# A nanobody against the helix and edge strand of a DUF503 protein

The surface covered by this nanobody comprised a glutamate-rich helix and a neighboring strand with backbone groups available for hydrogen bonding. It belonged to a DUF503 domain-containing protein from Gammaproteobacteria.

Target sequence: MHIAILTLMFSLPGCGSLKEKRQCMGGLHARFGNTPSVAVCESGGRDRHDASEWTFVIVGLSKREVESQCSQIEEKLERTVDARVMNVEREFV

Starting nanobody: EVQLVESGGGVVQPGGSLRLSCAASGFLSDFETVYWYRQAAGIERELIASIFKGGTALYVKSVKGRFTISRDNSENTMYLQMNSLRAEDTGLYYCATLLRTGGTYVEKLHWGQGTLVTVSS

Here is the predicted structure of the unmutated complex.
């Protein structure tokens, strides 16, 4: 069993409220809520309207699988989230 | 250690074009995603384009349709073709990738020194 932890940091410079931020980031929960091998939460910036940190925990049967899932998640987020990606980190456990 | 070296920046008029290059000292094919970031004066460095190992390229709204990111694994080089340049495109451009750091397998963004692009009349 292999575990990956993927963290993305976002900036939302045009966002003026936590409600507006949730709209920009809300699709994130919905997109991964039905994926049993992936857990997701906002891990930082919860009280900020202009920034957000999100962490994904991915489990898989091989290192290659969890690496591929990290890339797929990042690609999907960059395509769909209405926010600027400021940083990306990965940890493999 | 992998090093990234950007080149191709310069001074151009609005509407002009530039092609930036990013040379990597390691094998570019070993990286899942390679990025271009830019930094204007007084602003945080921001992601503007990404290219994934499978060849998918993604762009932020402000550059989509004007910029094209590509990689050439045979030359160990990534490119950013910039067309229809505007004054707001002025800034320091960095290529970046995720590199392993520390005693655990942790990957964090690593940047080159940057190449300056100035768009002015």
């Amino acid at each position: 069993m292999h575990i990956a932890i993927l963290t993305l940091m976002f900036s939302l410079p045009g966002c003026g409220s936590l409600k507006e931020k949730r709209q920009c980031m809300g699709g994130l929960h919905a997109r991964f809520g039905n994926t049993p091998s992936v857990a997701v939460c906002e891990s930082g910036g919860r009280d900020r309207h202009d920034a957000s940190e999100w962490t994904f925990v991915i489990v898989g049967l091989s290192k290659r699988e969890v690496e591929s899932q990290c890339s797929q998640i990042e690609e999907k987020l960059e395509r769909t989230v209405d926010a600027r990606v400021m940083n990306v980190e990965r940890e493999f456990v | 250690e992998v090093q990234l070296v950007e080149s191709g920046g310069g001074v151009v008029q609005p509407g002009g074009s530039l092609r930036l290059s990013c040379a990597a000292s390691g094998f570019l094919s070993d990286f899942e995603t390679v990025y271009w970031y830019r930094q204007a004066a007084g602003i945080e460095r921001e992601l503007i384009a990404s290219i994934f190992k499978g060849g998918t390229a993604l762009y932020v709204k402000s550059v989509k349709g004007r910029f094209t990111i590509s990689r050439d694994n045979s030359e160990n080089t990534m490119y950013l073709q910039m067309n229809s340049l505007r004054a707001e495109d002025t800034g320091l451009y960095y290529c970046a990738t995720l590199l392993r750091t520390g005693g655990t397998y942790v990957e964090k963004l690593h940047w080159g020194q940057g190449t300056l692009v100035t768009v002015s009349s």

With each chain numbered sequentially, the binder's CDR1 and CDR2 loops met target Glu74, Glu75 and Glu78 on the helix, its framework covered target Arg84 to Met86, and CDR3 followed the target strand from Asn87 to Phe92.

All structures and changes in binding were computed, and none was checked by experiment. Each candidate was compared with its parent sequence, the best design up to that point.

## Thr33 to Val and Lys108 to Arg

Binder Thr33 in CDR1 grazed target Glu74, while Lys108 in CDR3 rested against target Glu89. With both edits, the modelled interface improved.

Val33 remained peripheral, but Arg108 added a salt bridge to Glu89. That pairing plausibly helped, although neither edit was tested alone. Both were carried forward.

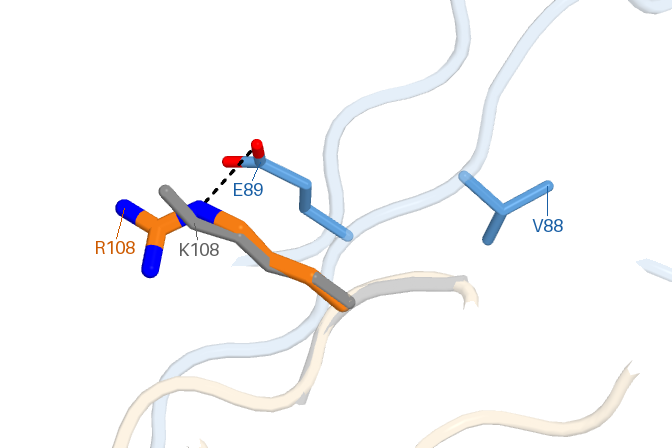
Binder Lys108 (gray) to Arg (orange), with target Val88 and Glu89 in blue. The close-ups each come from a single predicted structure, whose polar contacts are dashed; the discussion ignores those that don't recur across predictions.

## Phe52 to Tyr and Glu107 to Leu

Binder Phe52 in CDR2 lay across target Ser71, Glu74 and Glu75. Binder Glu107 touched target Phe92, paired with the backbone of Arg90 and approached the like-charged Glu67. The predicted effect was positive, and both edits were kept.

Tyr52 hydrogen-bonded to target Glu74 and Glu78, while Leu107 kept the backbone bond and nestled against Arg90 and Phe92. Offering the acids a hydroxyl and removing a repulsion may both have contributed.

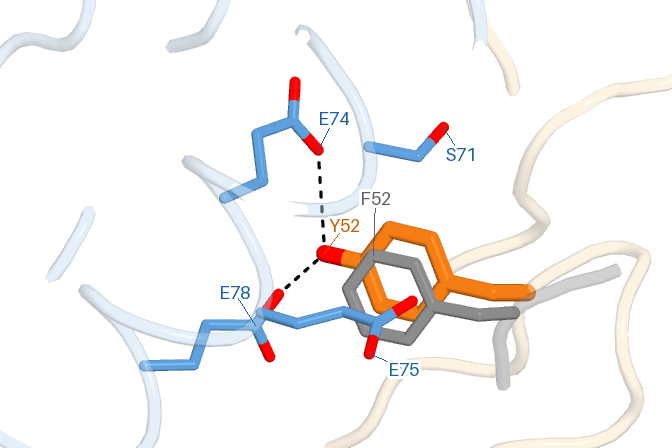
Binder Phe52 to Tyr, with target Ser71, Glu74, Glu75 and Glu78.

## Tyr52 to Arg and Leu109 to Ala

Binder Tyr52 spanned the helix, and Leu109 in CDR3 touched target Asn87. This candidate was far inferior by the score and was dropped.

No reliable binding geometry emerged. Arginine complements acids, but losing the ring or shortening the leucine may have outweighed any attraction.

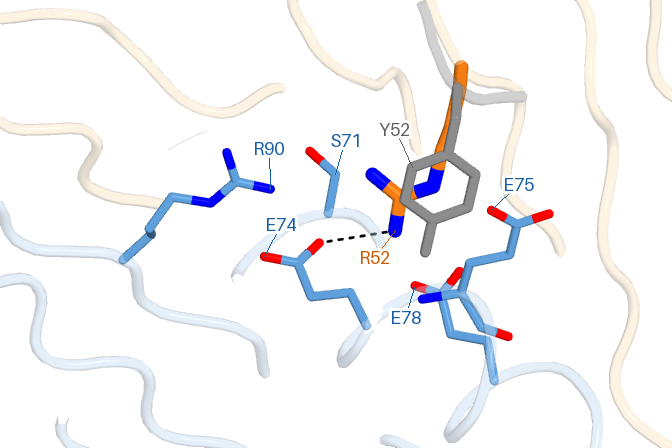
Binder Tyr52 to Arg, with target Ser71, Glu74, Glu75, Glu78 and Arg90.

## Asp30 to Glu and Tyr105 to Asn

Binder Asp30 in CDR1 had no persistent partner, whereas Tyr105 in CDR3 leaned on target Phe92 and shared a backbone hydrogen bond with it. The pair was computed to be favorable and joined the parent sequence.

Glu30 likewise found no partner. Asn105 kept the backbone pairing and traded packing for another hydrogen bond to Phe92's backbone, a possible source of the gain.

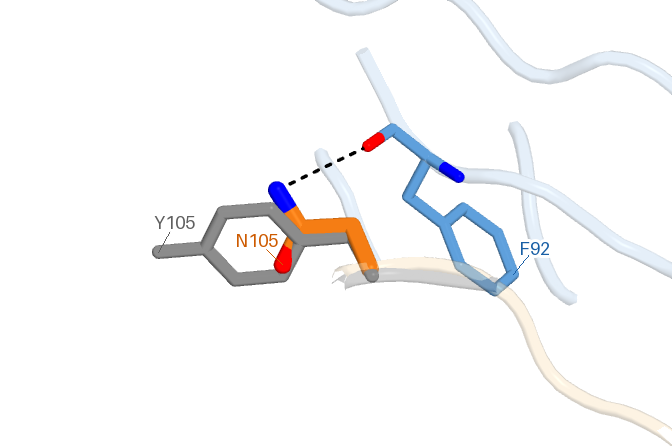
Binder Tyr105 to Asn, beside target Phe92.

## Glu32 to Tyr and Leu58 to His

Binder Glu32 in CDR1 touched the like-charged target Glu67, and Leu58 in CDR2 covered target Glu75, Glu78 and Arg79. The modelled interface deteriorated sharply, so the parent sequence stood.

Tyr32 hydrogen-bonded to Glu67, but His58 retained only Arg79, and binder Tyr52 lost its packing against Glu78. Thinner coverage of the helix was a likely cost.

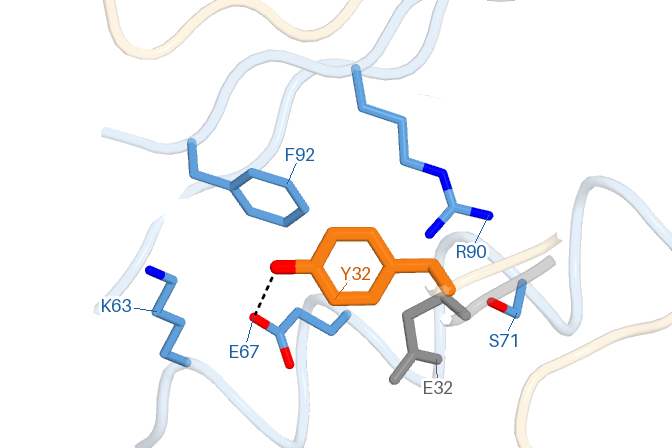
Binder Glu32 to Tyr, with target Lys63, Glu67, Ser71, Arg90 and Phe92.

## Val33 to Asn and Leu109 to Phe

Binder Val33 brushed target Arg90, and Leu109 contacted target Asn87 and Val88. The candidate was expected to be a weaker binder and was set aside.

Asn33 bonded to target Ser71 and Glu74, and Phe109 reached target Met86. However, binder Tyr35 lost its hydrogen bond to Glu74, and binder Glu46 its salt bridge to target Arg84. The new contacts may not have repaid these losses.

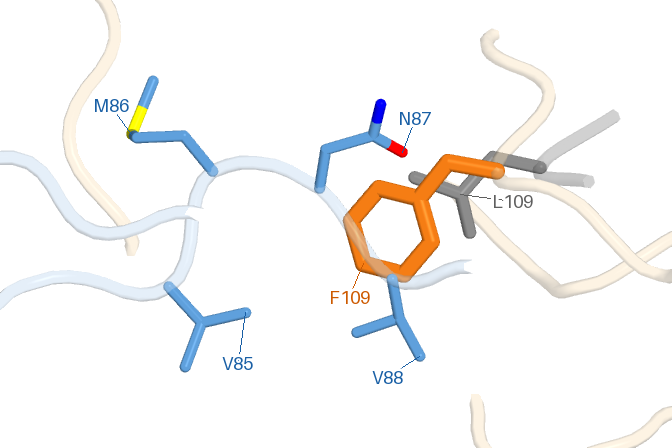
Binder Leu109 to Phe, along target Val85 through Val88.

## Thr56 to Ser and Asn105 to His

Binder Thr56 in CDR2 rested on target Glu75, while Asn105 held the backbone of target Phe92. The predicted effect was strongly negative, and neither edit was kept.

Ser56 exchanged packing for a hydrogen bond, His105 lacked the side-chain bond to Phe92, and binder Leu107 lost packing against target Arg90. Any of these changes could have mattered.

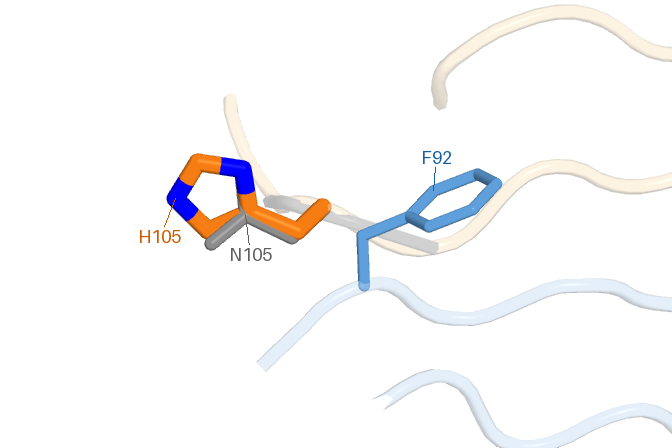
Binder Asn105 to His, beside target Phe92.

## Tyr52 to Gln and Thr56 to Asp

Binder Tyr52 hydrogen-bonded to target Glu78 and, like Thr56, touched target Glu75. The edits were computed to be highly unfavorable and were discarded.

Gln52 bonded to target Ser71 but abandoned Glu74 and Glu78, while Asp56 placed negative charge beside Glu75. Reduced packing and added repulsion offered a reasonable explanation.

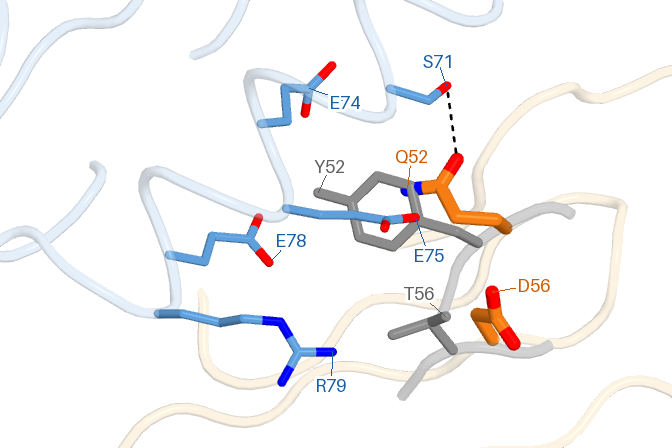
Binder Tyr52 to Gln and Thr56 to Asp, with target Ser71, Glu74, Glu75, Glu78 and Arg79.

## Tyr52 to Val and Arg108 to Glu

Binder Tyr52 covered the helix glutamates, and Arg108 formed a salt bridge with target Glu89. By the score, the parent sequence remained far superior.

The candidate could not be placed with confidence. Valine presumably could not replace the ring and hydroxyl, and Glu108 would have faced another acid.

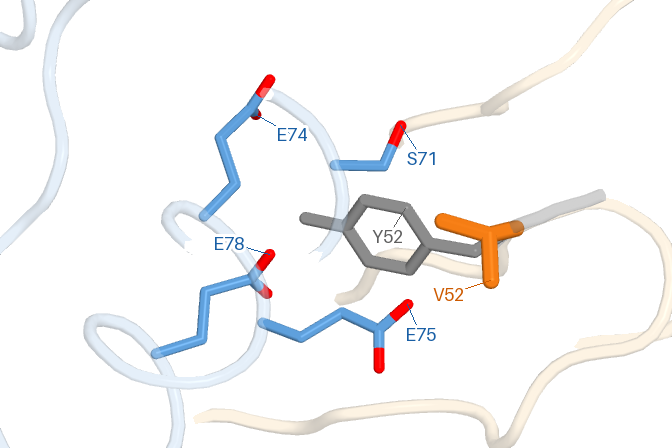
Binder Tyr52 to Val, overlaid on the parent pose, with target Ser71, Glu74, Glu75 and Glu78.

## Val33 to Trp and Leu109 to Ser

Binder Val33 scarcely reached target Arg90, while Leu109 lay against target Asn87 and Val88. A much weaker binder was expected, and the edits were rejected.

Its orientation was uncertain. Tryptophan might have crowded the helix, and serine might have surrendered packing on the strand.

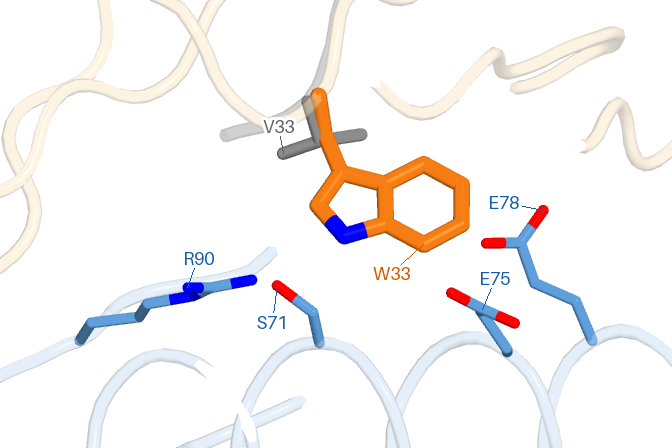
Binder Val33 to Trp, overlaid on the parent pose, with target Ser71, Glu75, Glu78 and Arg90.

## Glu32 to Asn and Val33 to Trp

Binder Glu32 adjoined target Glu67, and Val33 skimmed target Arg90. The predicted effect was severely negative, leaving the parent sequence unchanged.

Again no dependable complex resulted. The shared tryptophan suggested limited room at position 33, though it was never tried alone.

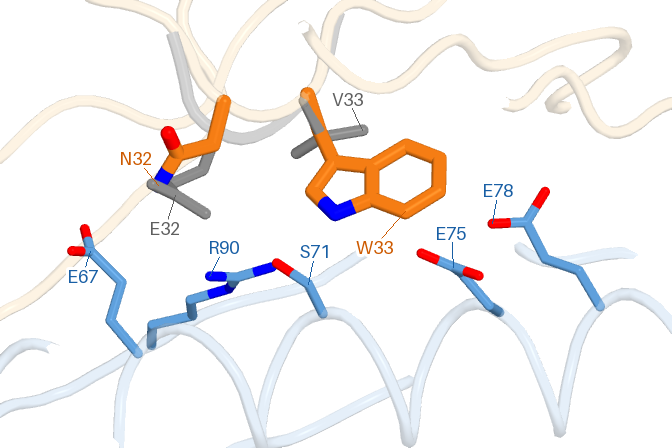
Binder Glu32 to Asn and Val33 to Trp, overlaid on the parent pose, with target Glu67, Ser71, Glu75, Glu78 and Arg90.

## Glu32 to Lys and Arg100 to Trp

Both binder residues faced like charges: Glu32 near target Glu67, and Arg100 in CDR3 near target Lys63. The modelled interface deteriorated greatly, and the pair was dropped.

Lys32 formed a salt bridge with Glu67 and Trp100 met target Phe92, while binder Thr56 left target Glu75. These contacts did not explain so large a decline.

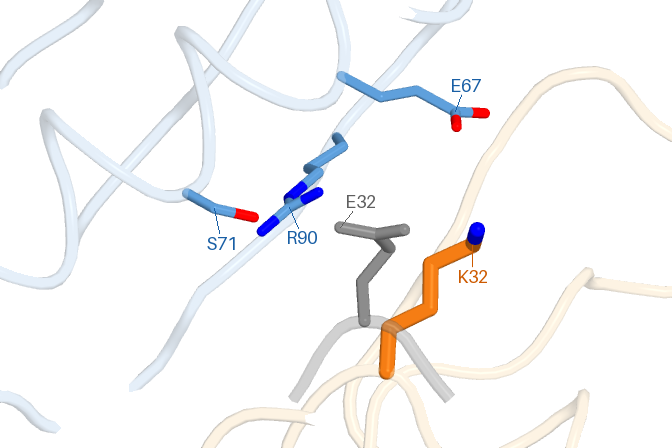
Binder Glu32 to Lys, with target Glu67, Ser71 and Arg90.

## Tyr35 to Glu and Asn105 to Asp

Binder Tyr35 in CDR1 hydrogen-bonded to target Glu74 and touched Val88, while binder Asn105 bonded to target Phe92. The candidate proved far inferior by the score and was not retained.

No trustworthy arrangement was found. Replacing a hydrogen-bond donor with an acid beside Glu74 may have been part of the cause.

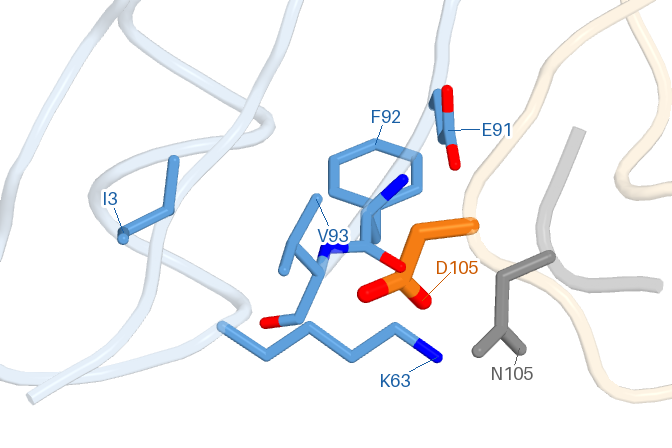
Binder Asn105 to Asp, overlaid on the parent pose, with target Ile3, Lys63, Glu91, Phe92 and Val93.

## Val33 to Ile and Asn105 to Asp

Binder Val33 lightly touched target Arg90, and the Asn105 side chain engaged the backbone of target Phe92. The edits were computed to be unfavorable and were left behind.

Ile33 reached target Ser71 and Glu74, but binder Tyr52 and Thr56 lost some helix packing. Asp105 kept the backbone pairing without the side-chain bond, probably because a carboxylate cannot act as a donor.

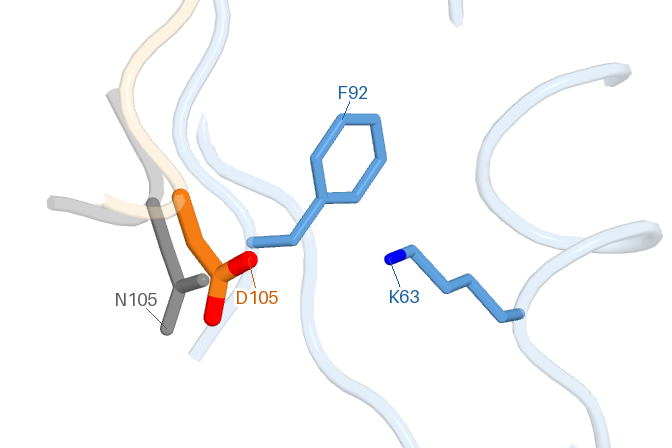
Binder Asn105 to Asp, with target Lys63 and Phe92.

## Val106 to Thr and Leu107 to Glu

In CDR3, binder Val106 contacted target Glu91, and Leu107 covered target Arg90 and Phe92. The predicted effect was negative, so the parent sequence stayed.

Thr106 made only glancing contacts, while Glu107 lost packing on Arg90 and again approached target Glu67. The result was consistent with a preference for nonpolar side chains here.

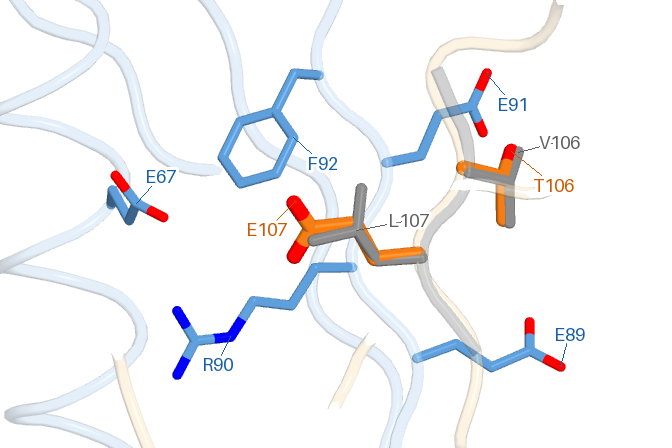
Binder Val106 to Thr and Leu107 to Glu, with target Glu67 and Glu89 through Phe92.

## Glu32 to His and Leu58 to Tyr

Binder Glu32 bordered target Glu67, while Leu58 spanned target Glu75, Glu78 and Arg79. The candidate was expected to bind more weakly and was passed over.

His32 made only faint contacts. Tyr58 bonded to Glu78's backbone but lost Glu75, and binder Tyr52 lost packing against Glu78. As with histidine, a ring at position 58 seemed to fit less well than leucine.

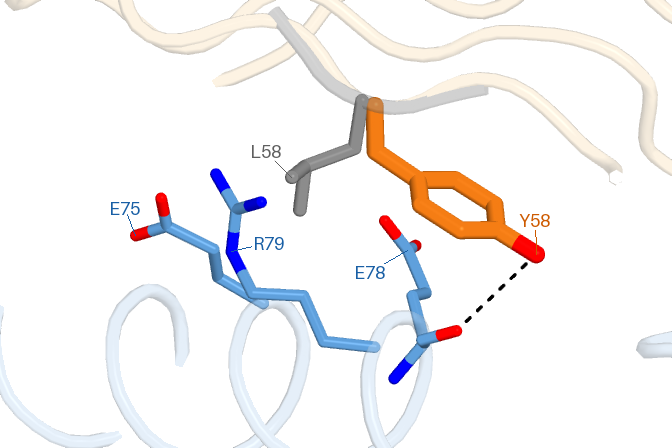
Binder Leu58 to Tyr, with target Glu75, Glu78 and Arg79.

## Tyr35 to Leu and Leu107 to Glu

Binder Tyr35 linked target Glu74 and Val88, and binder Leu107 rested on target Arg90 and Phe92. The pair was computed to be very unfavorable and was not adopted.

The binding geometry was unresolved. Leucine lacked the hydroxyl for Glu74, and Glu107 probably restored the repulsion with target Glu67.

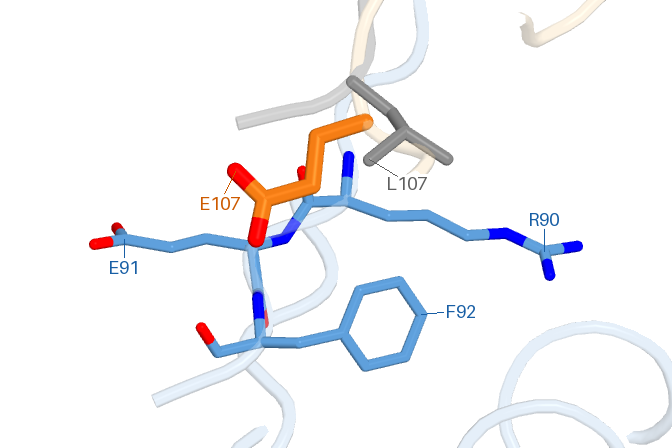
Binder Leu107 to Glu, overlaid on the parent pose, with target Arg90, Glu91 and Phe92.

## The resulting design and the target's preferences

The best design carried Asp30 to Glu, Thr33 to Val, Phe52 to Tyr, Tyr105 to Asn, Glu107 to Leu and Lys108 to Arg. It was far superior to the start by the score, and its interface was modelled with confidence.

Final nanobody: EVQLVESGGGVVQPGGSLRLSCAASGFLSEFEVVYWYRQAAGIERELIASIYKGGTALYVKSVKGRFTISRDNSENTMYLQMNSLRAEDTGLYYCATLLRTGGTNVLRLHWGQGTLVTVSS

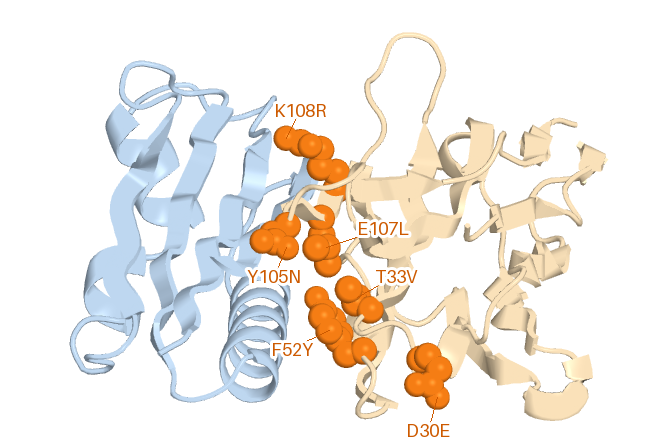
The whole final complex, with the target pale blue, the binder pale orange and side chains that differ from the start as orange spheres.

Because edits came in pairs, preferences at single positions remained inferences. Against the acidic helix, the predictions favored tyrosines at binder positions 35 and 52, combining packing with hydrogen bonds to target Glu74 and Glu78. Binder Thr56 and Leu58 completed that coverage, with a compact valine at 33.

Along the strand, they favored backbone pairing with target Arg90 and Phe92, supported by an amide at binder position 105, aliphatic side chains at 106, 107 and 109, and arginine at 108 opposite target Glu89.

They disfavored acids at binder positions 35, 56, 105, 107 and 108, bulk at 33, rings at 58 and loss of the ring at 52. No candidate replacing binder Glu32 was predicted to help, despite its acidic neighbor, and added hydrogen bonds or salt bridges often failed to compensate for disturbed helix contacts.